The target is Holliday junction branch migration complex subunit RuvA, from bacteria.

Target sequence: MIAALTGRVFSIQADRAVIDVAGVGYEVFLATDSVARLPEVGEEILLHIHTNVREDAITLYGFLEPEAKELFLILKTVSGIGPKLALAMLSGLHVADLCRAITEGDIKTLTTLQGVGRKTAERVCVDLKEKVGHLVQGE

Starting minibinder: QYTREDYERLKEYFYRRYNYYLEKLEEKGIPALYVNKLMDIIKRLEERIKSKKRYTESFYLRSLLVFQRIAEEIERLLQ

The two are predicted to dock like this:
């Protein structure tokens, strides 16, 4: 499983980048704000990677901070939250804000996220309330 | 091809939209935390303007594209 990539930015799109690692281009899906934070094409970067393996596809999800990858994986443990929804939730709020909303049971804030209805927000809070407090530090 | 003035104008445009969205979300009682992502983009643009780095087309267009995608989500909430 690919857990990290260190390479040069080959190309940037609105929801993904290609990272050149010794001549191999890896397509990596990113949260919207992560795309804005990428260095210029040709510059070096380290991305934390989750390799998502399905019978018909291998997809790489990339994160600039290990805390974002950790929260992504934690979100995926909730029934009804797949990798695309988890990435969308990270695109809507900073890690600390999302974790704070979860620990405080802030359903109103969570339901502002596309694809997160009231039932999903409630399930996230119940399931994760005591599992994300260490990420609230706001870094 | 792009200048500091082009970047300054983009920054002013982003601030106007940010302030508009902040006001409209507040009027509707919708949590304003969603606009924090827009502010991050604005701050990165400010850093680029202050740096010695070139005013590239790539950074300009990427900033605008990402700003617009986040703005579309805010527009969804304001419907």
């Amino acid at each position: 499983m690919i857990a990290a990539l260190t390479g040069r930015v080959f190309s940037i799109q609105a929801d993904r980048a290609v990272i050149d690692v010794a001549g191999v281009g890896y397509e990596v899906f990113l949260a919207t704000d992560s795309v804005a934070r990428l260095p210029e094409v040709g510059e070096e970067i380290l991305l934390h990677i989750h390799t998502n393996v399905r019978e018909d596809a291998i997809t790489l999800y990339g994160f600039l901070e290990p805390e974002a990858k950790e929260l992504f994986l934690i979100l995926k443990t909730v029934s009804g939250i797949g990798p695309k929804l988890a990435l969308a939730m990270l695109s809507g709020l900073h890690v600390a804000d999302l974790c704070r909303a979860i620990t405080e049971g802030d359903i109103k804030t969570l339901t502002t996220l596309q694809g997160v209805g009231r039932k999903t927000a409630e399930r996230v809070c119940v399931d994760l309330k005591e599992k994300v407090g260490h990420l609230v530090q706001g870094e | 091809q792009y200048t500091r003035e082009d970047y300054e104008r983009l920054k002013e445009y982003f601030y106007r939209r940010y302030n508009y969205y902040l006001e409209k979300l507040e009027e509707k009682g919708i949590p304003a935390l969603y606009v924090n992502k827009l502010m991050d983009i604005i701050k990165r643009l400010e850093e680029r303007i202050k740096s010695k780095k070139r005013y590239t087309e790539s950074f300009y267009l990427r900033s605008l594209l990402v700003f617009q995608r986040i703005a579309e989500e805010i527009e969804r909430l304001l419907q």

All structures and effects on binding here are a prediction model's presumably reasonable guesses, not measurements.

## Leucine at 66

The binder's Val66, on helix 3, rests against target Thr32, Val35 and Ala36. Does leucine in its place hurt binding? Yes, predicted binding weakens, and the starting design remains the incumbent. No reliable pose emerges; leucine may be too large here.

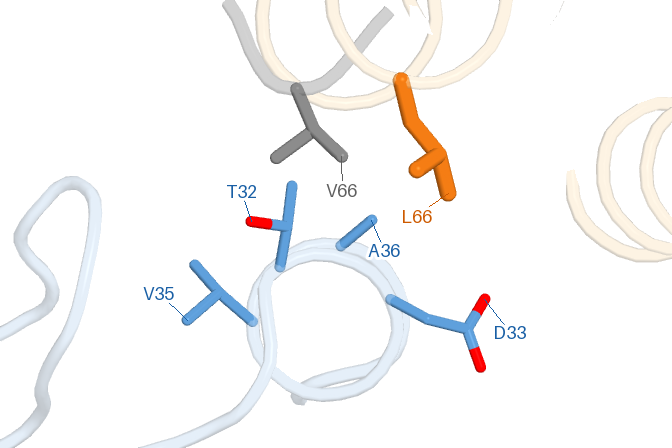
Leucine (orange) in place of Val66 (gray), with target Thr32, Asp33, Val35 and Ala36 (blue). These views use one predicted model apiece and draw its polar contacts as dashes; the text counts only contacts that most of the models share.

## Tyrosine at 48, serine at 70

On binder helix 2, Arg48 forms a salt bridge with target Glu40; on helix 3, Ile70 touches target Thr32. Do tyrosine in place of Arg48 and serine in place of Ile70 improve complementarity? No, predicted binding worsens. The candidate's placement is uncertain, and either replacement could be responsible.

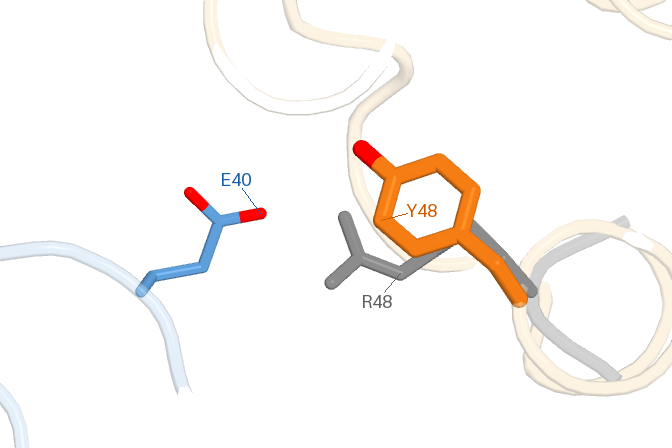
Tyrosine in place of Arg48, overlaid on the incumbent's pose beside target Glu40.

## Asparagine at 40

The binder's Asp40, on helix 2, hydrogen-bonds to target His94 but sits near the like-charged target Asp33. What is the predicted effect of asparagine in its place? Negative. No dependable pose explains why, though the charge may help hold the histidine.

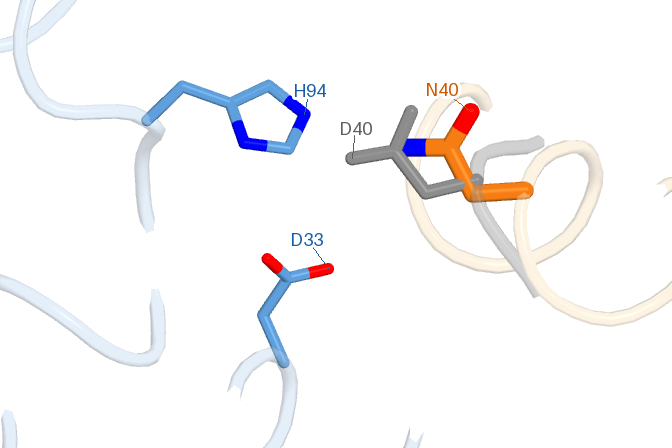
Asparagine in place of Asp40, near target Asp33 and His94.

## Phenylalanine at 34

Binder Tyr34, on helix 2, lies against target Gly92 and Leu113. Does phenylalanine in its place hurt binding? No, it is predicted to help, and this candidate becomes the incumbent. The ring keeps both contacts and adds target Leu93, Thr109 and Thr112. Shedding the hydroxyl probably suits this largely nonpolar patch.

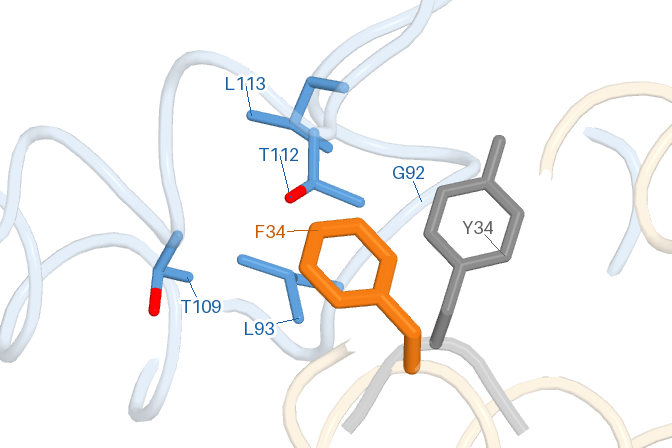
Phenylalanine in place of Tyr34, among target Gly92, Leu93, Thr109, Thr112 and Leu113.

## Tyrosine at 59

Binder Phe59, on helix 3, leans on target Glu40. Does tyrosine in its place improve the fit? No, predicted binding is far worse. The binder cannot be placed reliably, so the hydroxyl's cost goes unexplained.

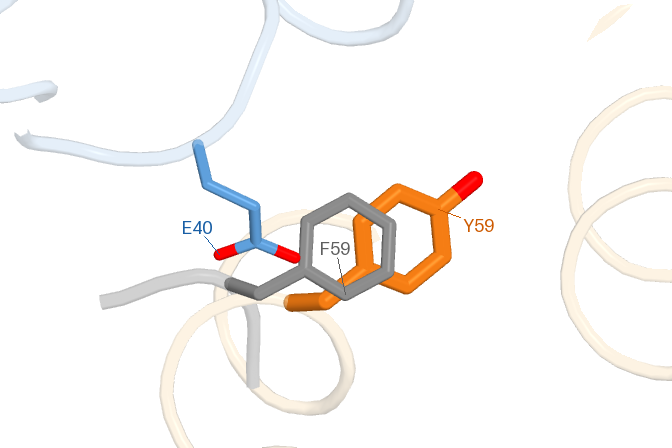
Tyrosine in place of Phe59, beside target Glu40.

## Tryptophan at 48

The incumbent's Arg48 hydrogen-bonds to the backbone of target Leu38. What is the effect of tryptophan in its place? Neutral, by prediction, so arginine stays. The ring settles against target Glu40, and contacts gained and lost elsewhere may cancel out.

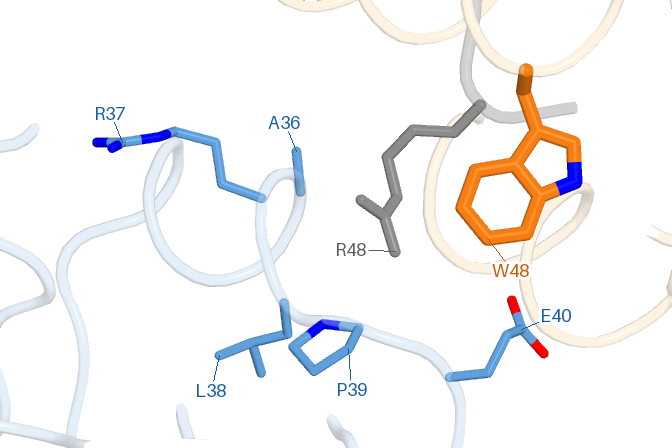
Tryptophan in place of Arg48, alongside target Ala36 through Glu40.

## Histidine at 40, valine at 41

Binder Asp40 bonds to target His94, while its neighbor Ile41 touches target Asp33. Do histidine in place of Asp40 and valine in place of Ile41 hurt binding? Yes, severely in the prediction. No convincing pose results. Losing aspartate may again matter, but valine's share cannot be separated.

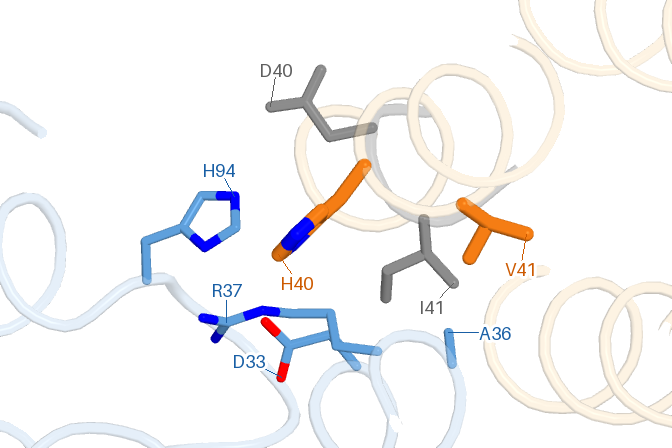
Histidine and valine in place of Asp40 and Ile41, near target Asp33 and His94.

## Asparagine at 34, lysine at 66

Binder Phe34 covers the patch around target Leu93 and Leu113, and binder Val66 meets target Val35 and Ala36. Do asparagine in place of Phe34 and lysine in place of Val66 improve complementarity? No, predicted binding falls sharply. The pose is unresolved. Both put polar groups into nonpolar contacts, so either could be costly.

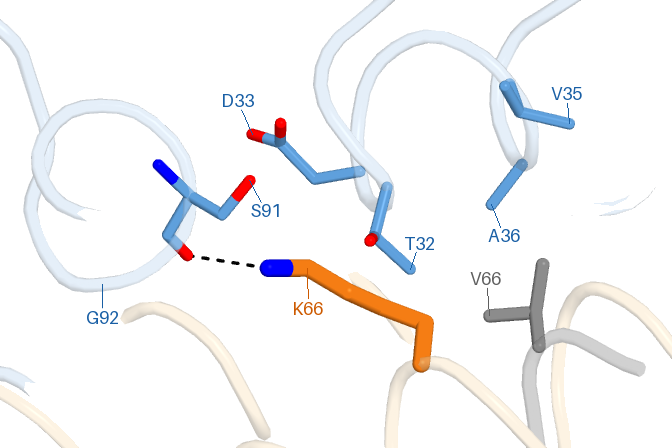
Lysine in place of Val66, near target Thr32, Val35 and Ala36.

## Arginine at 37

Binder Lys37, on helix 2, forms a salt bridge with target Asp33 and touches target Leu93 and His94. What is the predicted effect of arginine in its place? Positive, giving a new incumbent. Arginine keeps those contacts and adds hydrogen bonds to the target's His94 and Leu90 backbone. Its broad guanidinium group likely serves more partners than lysine's amine can.

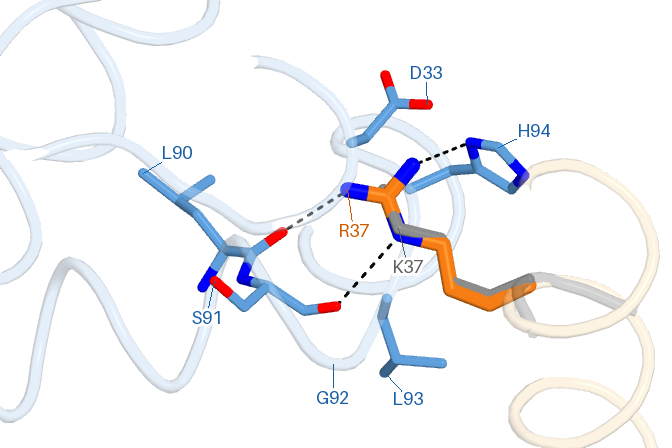
Arginine in place of Lys37, with target Asp33 and Leu90 through His94.

## Aspartate at 65

Binder Leu65, on helix 3, sits against target Gln13 and Ala14. Does aspartate in its place hurt binding? Yes, predicted binding suffers badly. Aspartate only grazes that alanine, and binder Arg37 loses its salt bridge. A short, charged side chain apparently cannot supply leucine's packing.

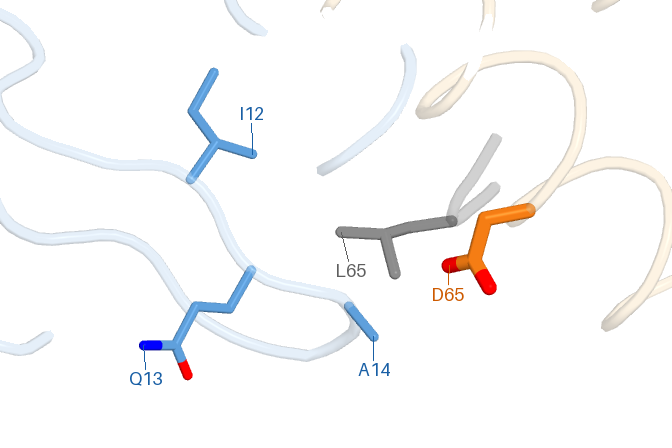
Aspartate in place of Leu65, near target Ile12, Gln13 and Ala14.

## Methionine at 33, asparagine at 40

On binder helix 2, Leu33 touches target Asp97 and Asp40 bonds to target His94. Do methionine in place of Leu33 and asparagine in place of Asp40 improve the fit? No, computed binding is much worse, with no trustworthy pose. Asparagine alone is unfavorable in the starting design, so it probably contributes.

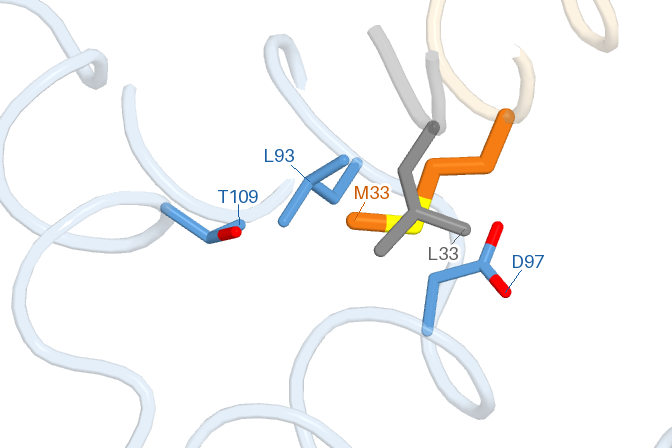
Methionine in place of Leu33, near target Leu93, Asp97 and Thr109.

## Alanine at 33, glutamine at 38

Binder Leu33 touches target Asp97, while Leu38, on the same binder helix, has no consistent target contact. What is the predicted effect of alanine in place of Leu33 and glutamine in place of Leu38? Positive, and both join the incumbent.

Alanine still touches Asp97, and glutamine hydrogen-bonds to the backbone of target Gly92, although binder Phe34 loses some packing. The new bond may help, but neither replacement is tried alone.

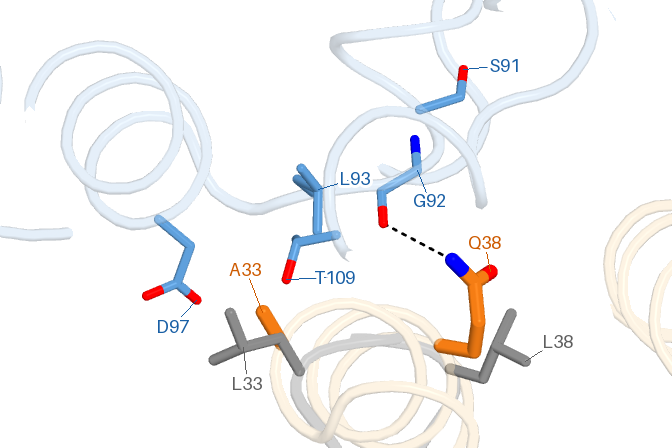
Alanine and glutamine in place of Leu33 and Leu38, near target Gly92 and Asp97.

## Isoleucine at 44

Binder Arg44, on helix 2, forms a salt bridge with target Asp33 but lies against the target's positively charged Arg37. Does isoleucine in place of Arg44 hurt binding? No, predicted binding improves, and this candidate takes over. Isoleucine nestles against target Ala36 and Arg37. Relief from repulsion, together with nonpolar packing, plausibly outweighs the lost salt bridge.

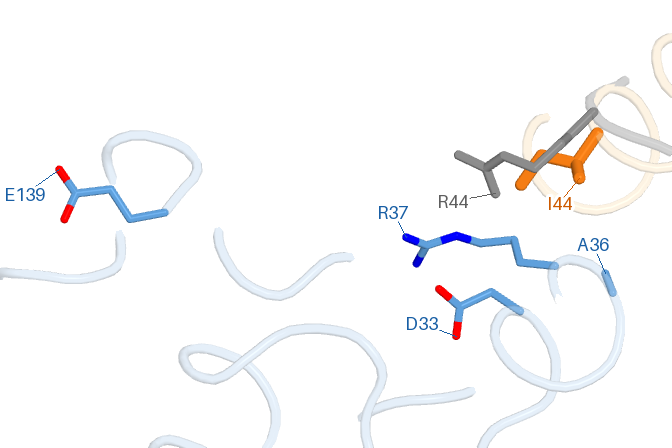
Isoleucine in place of Arg44, near target Asp33, Ala36 and Arg37.

## Valine at 70

Binder Ile70 touches target Thr32. Does valine in its place improve complementarity? No, predicted binding is about the same, and isoleucine stays. The shorter valine makes no lasting target contact, suggesting that this one contributes little.

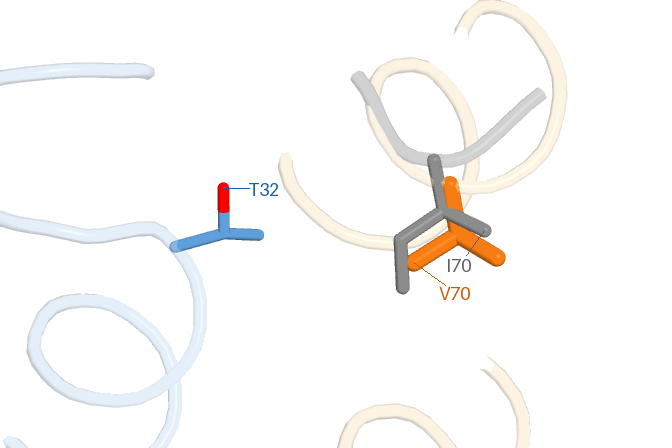
Valine in place of Ile70, beside target Thr32.

## Glutamine at 73

Binder Glu73, on helix 3, just brushes target Thr112, Leu113 and Gln114. What is the predicted effect of glutamine in its place? Neutral, so the incumbent stands. Glutamine touches and hydrogen-bonds to target Gln114, perhaps merely replacing bonds to water.

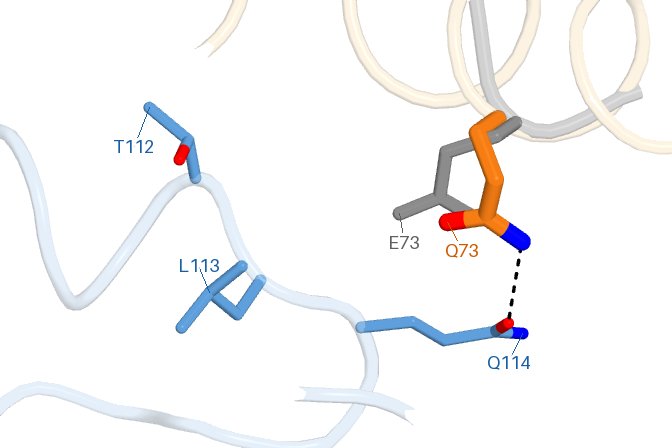
Glutamine in place of Glu73, near target Thr112, Leu113 and Gln114.

## Alanine at 69

Binder Arg69, on helix 3, hydrogen-bonds to the target's Thr32 and its Ala14 and Leu30 backbones, and touches target Asp15. Does alanine in place of Arg69 hurt binding? Yes, predicted binding drops steeply. No clear pose remains, probably because a methyl group has neither the reach nor the donors for those bonds.

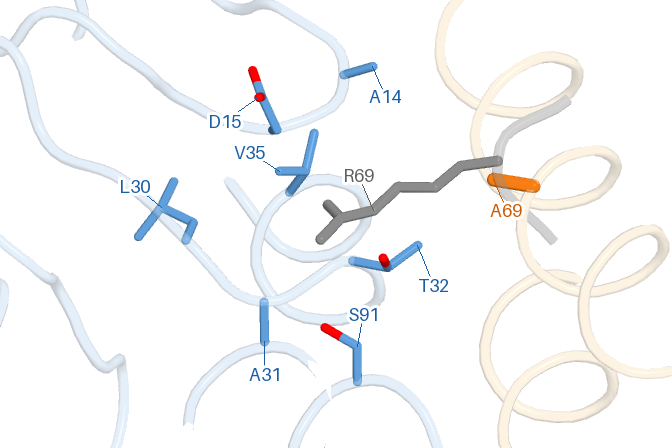
Alanine in place of Arg69, with target Ala14, Asp15, Leu30 and Thr32.

## Isoleucine at 66

Binder Val66 still meets target Val35 and Ala36. Does isoleucine in its place improve the fit? No, predicted binding worsens. Both contacts survive, but binder Ser58, Leu65 and Arg69 each give up an interaction. The extra bulk may nudge helix 3 out of position.

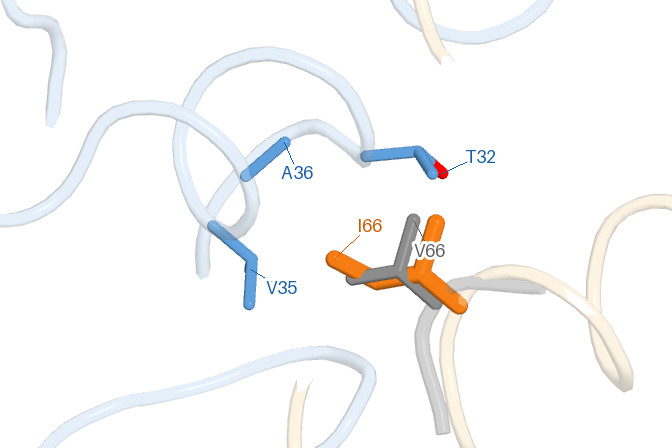
Isoleucine in place of Val66, near target Thr32, Val35 and Ala36.

## Glycine at 66

What is the predicted effect of glycine in place of Val66, at that same contact with target Val35 and Ala36? Strongly negative. Glycine keeps no stable contact with the target, likely leaving a gap and perhaps loosening the helix.

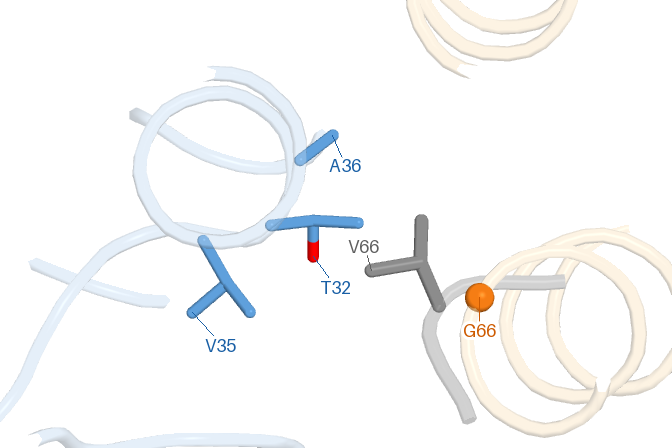
Glycine in place of Val66, near target Thr32, Val35 and Ala36.

## What RuvA wants

The best design carries Ala33, Phe34, Arg37, Gln38 and Ile44. Its interface is confidently modelled, and its predicted binding is far better than the starting design's.

Final sequence: QYTREDYERLKEYFYRRYNYYLEKLEEKGIPAAFVNRQMDIIKILEERIKSKKRYTESFYLRSLLVFQRIAEEIERLLQ

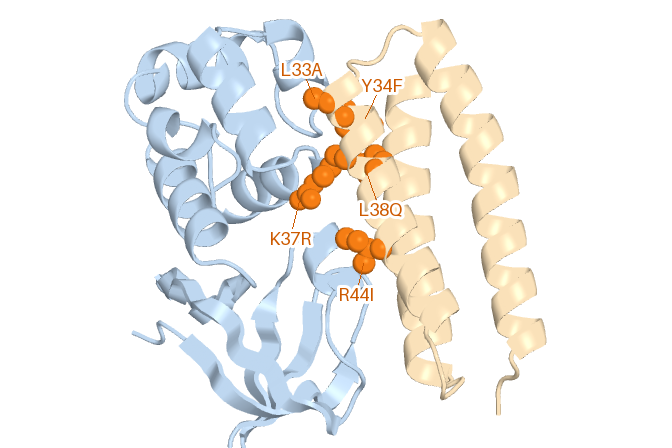
The final complex, with the target pale blue, the binder pale orange and the replaced side chains as orange spheres.

On binder helix 2, the predictions favor phenylalanine over tyrosine at 34, arginine at 37 to reach target Asp33 and the stretch from Leu90 to His94, and aspartate at 40 facing that histidine. They prefer nonpolar isoleucine at 44 to a positive charge beside target Arg37. Alanine at 33 and glutamine at 38 are supported only as a pair.

On binder helix 3, they favor keeping phenylalanine at 59, leucine at 65 for packing, and arginine at 69 for hydrogen bonds to the target's backbone. Position 66 appears to need valine's size, since leucine, isoleucine and glycine all fare worse. Positions 48, 70 and 73 each tolerate a replacement without gain.

For predicted binding, the things to avoid are a ring hydroxyl at 34 or 59, a negative charge at 65, more or less bulk at 66, and giving up the binder's Asp40 or Arg69.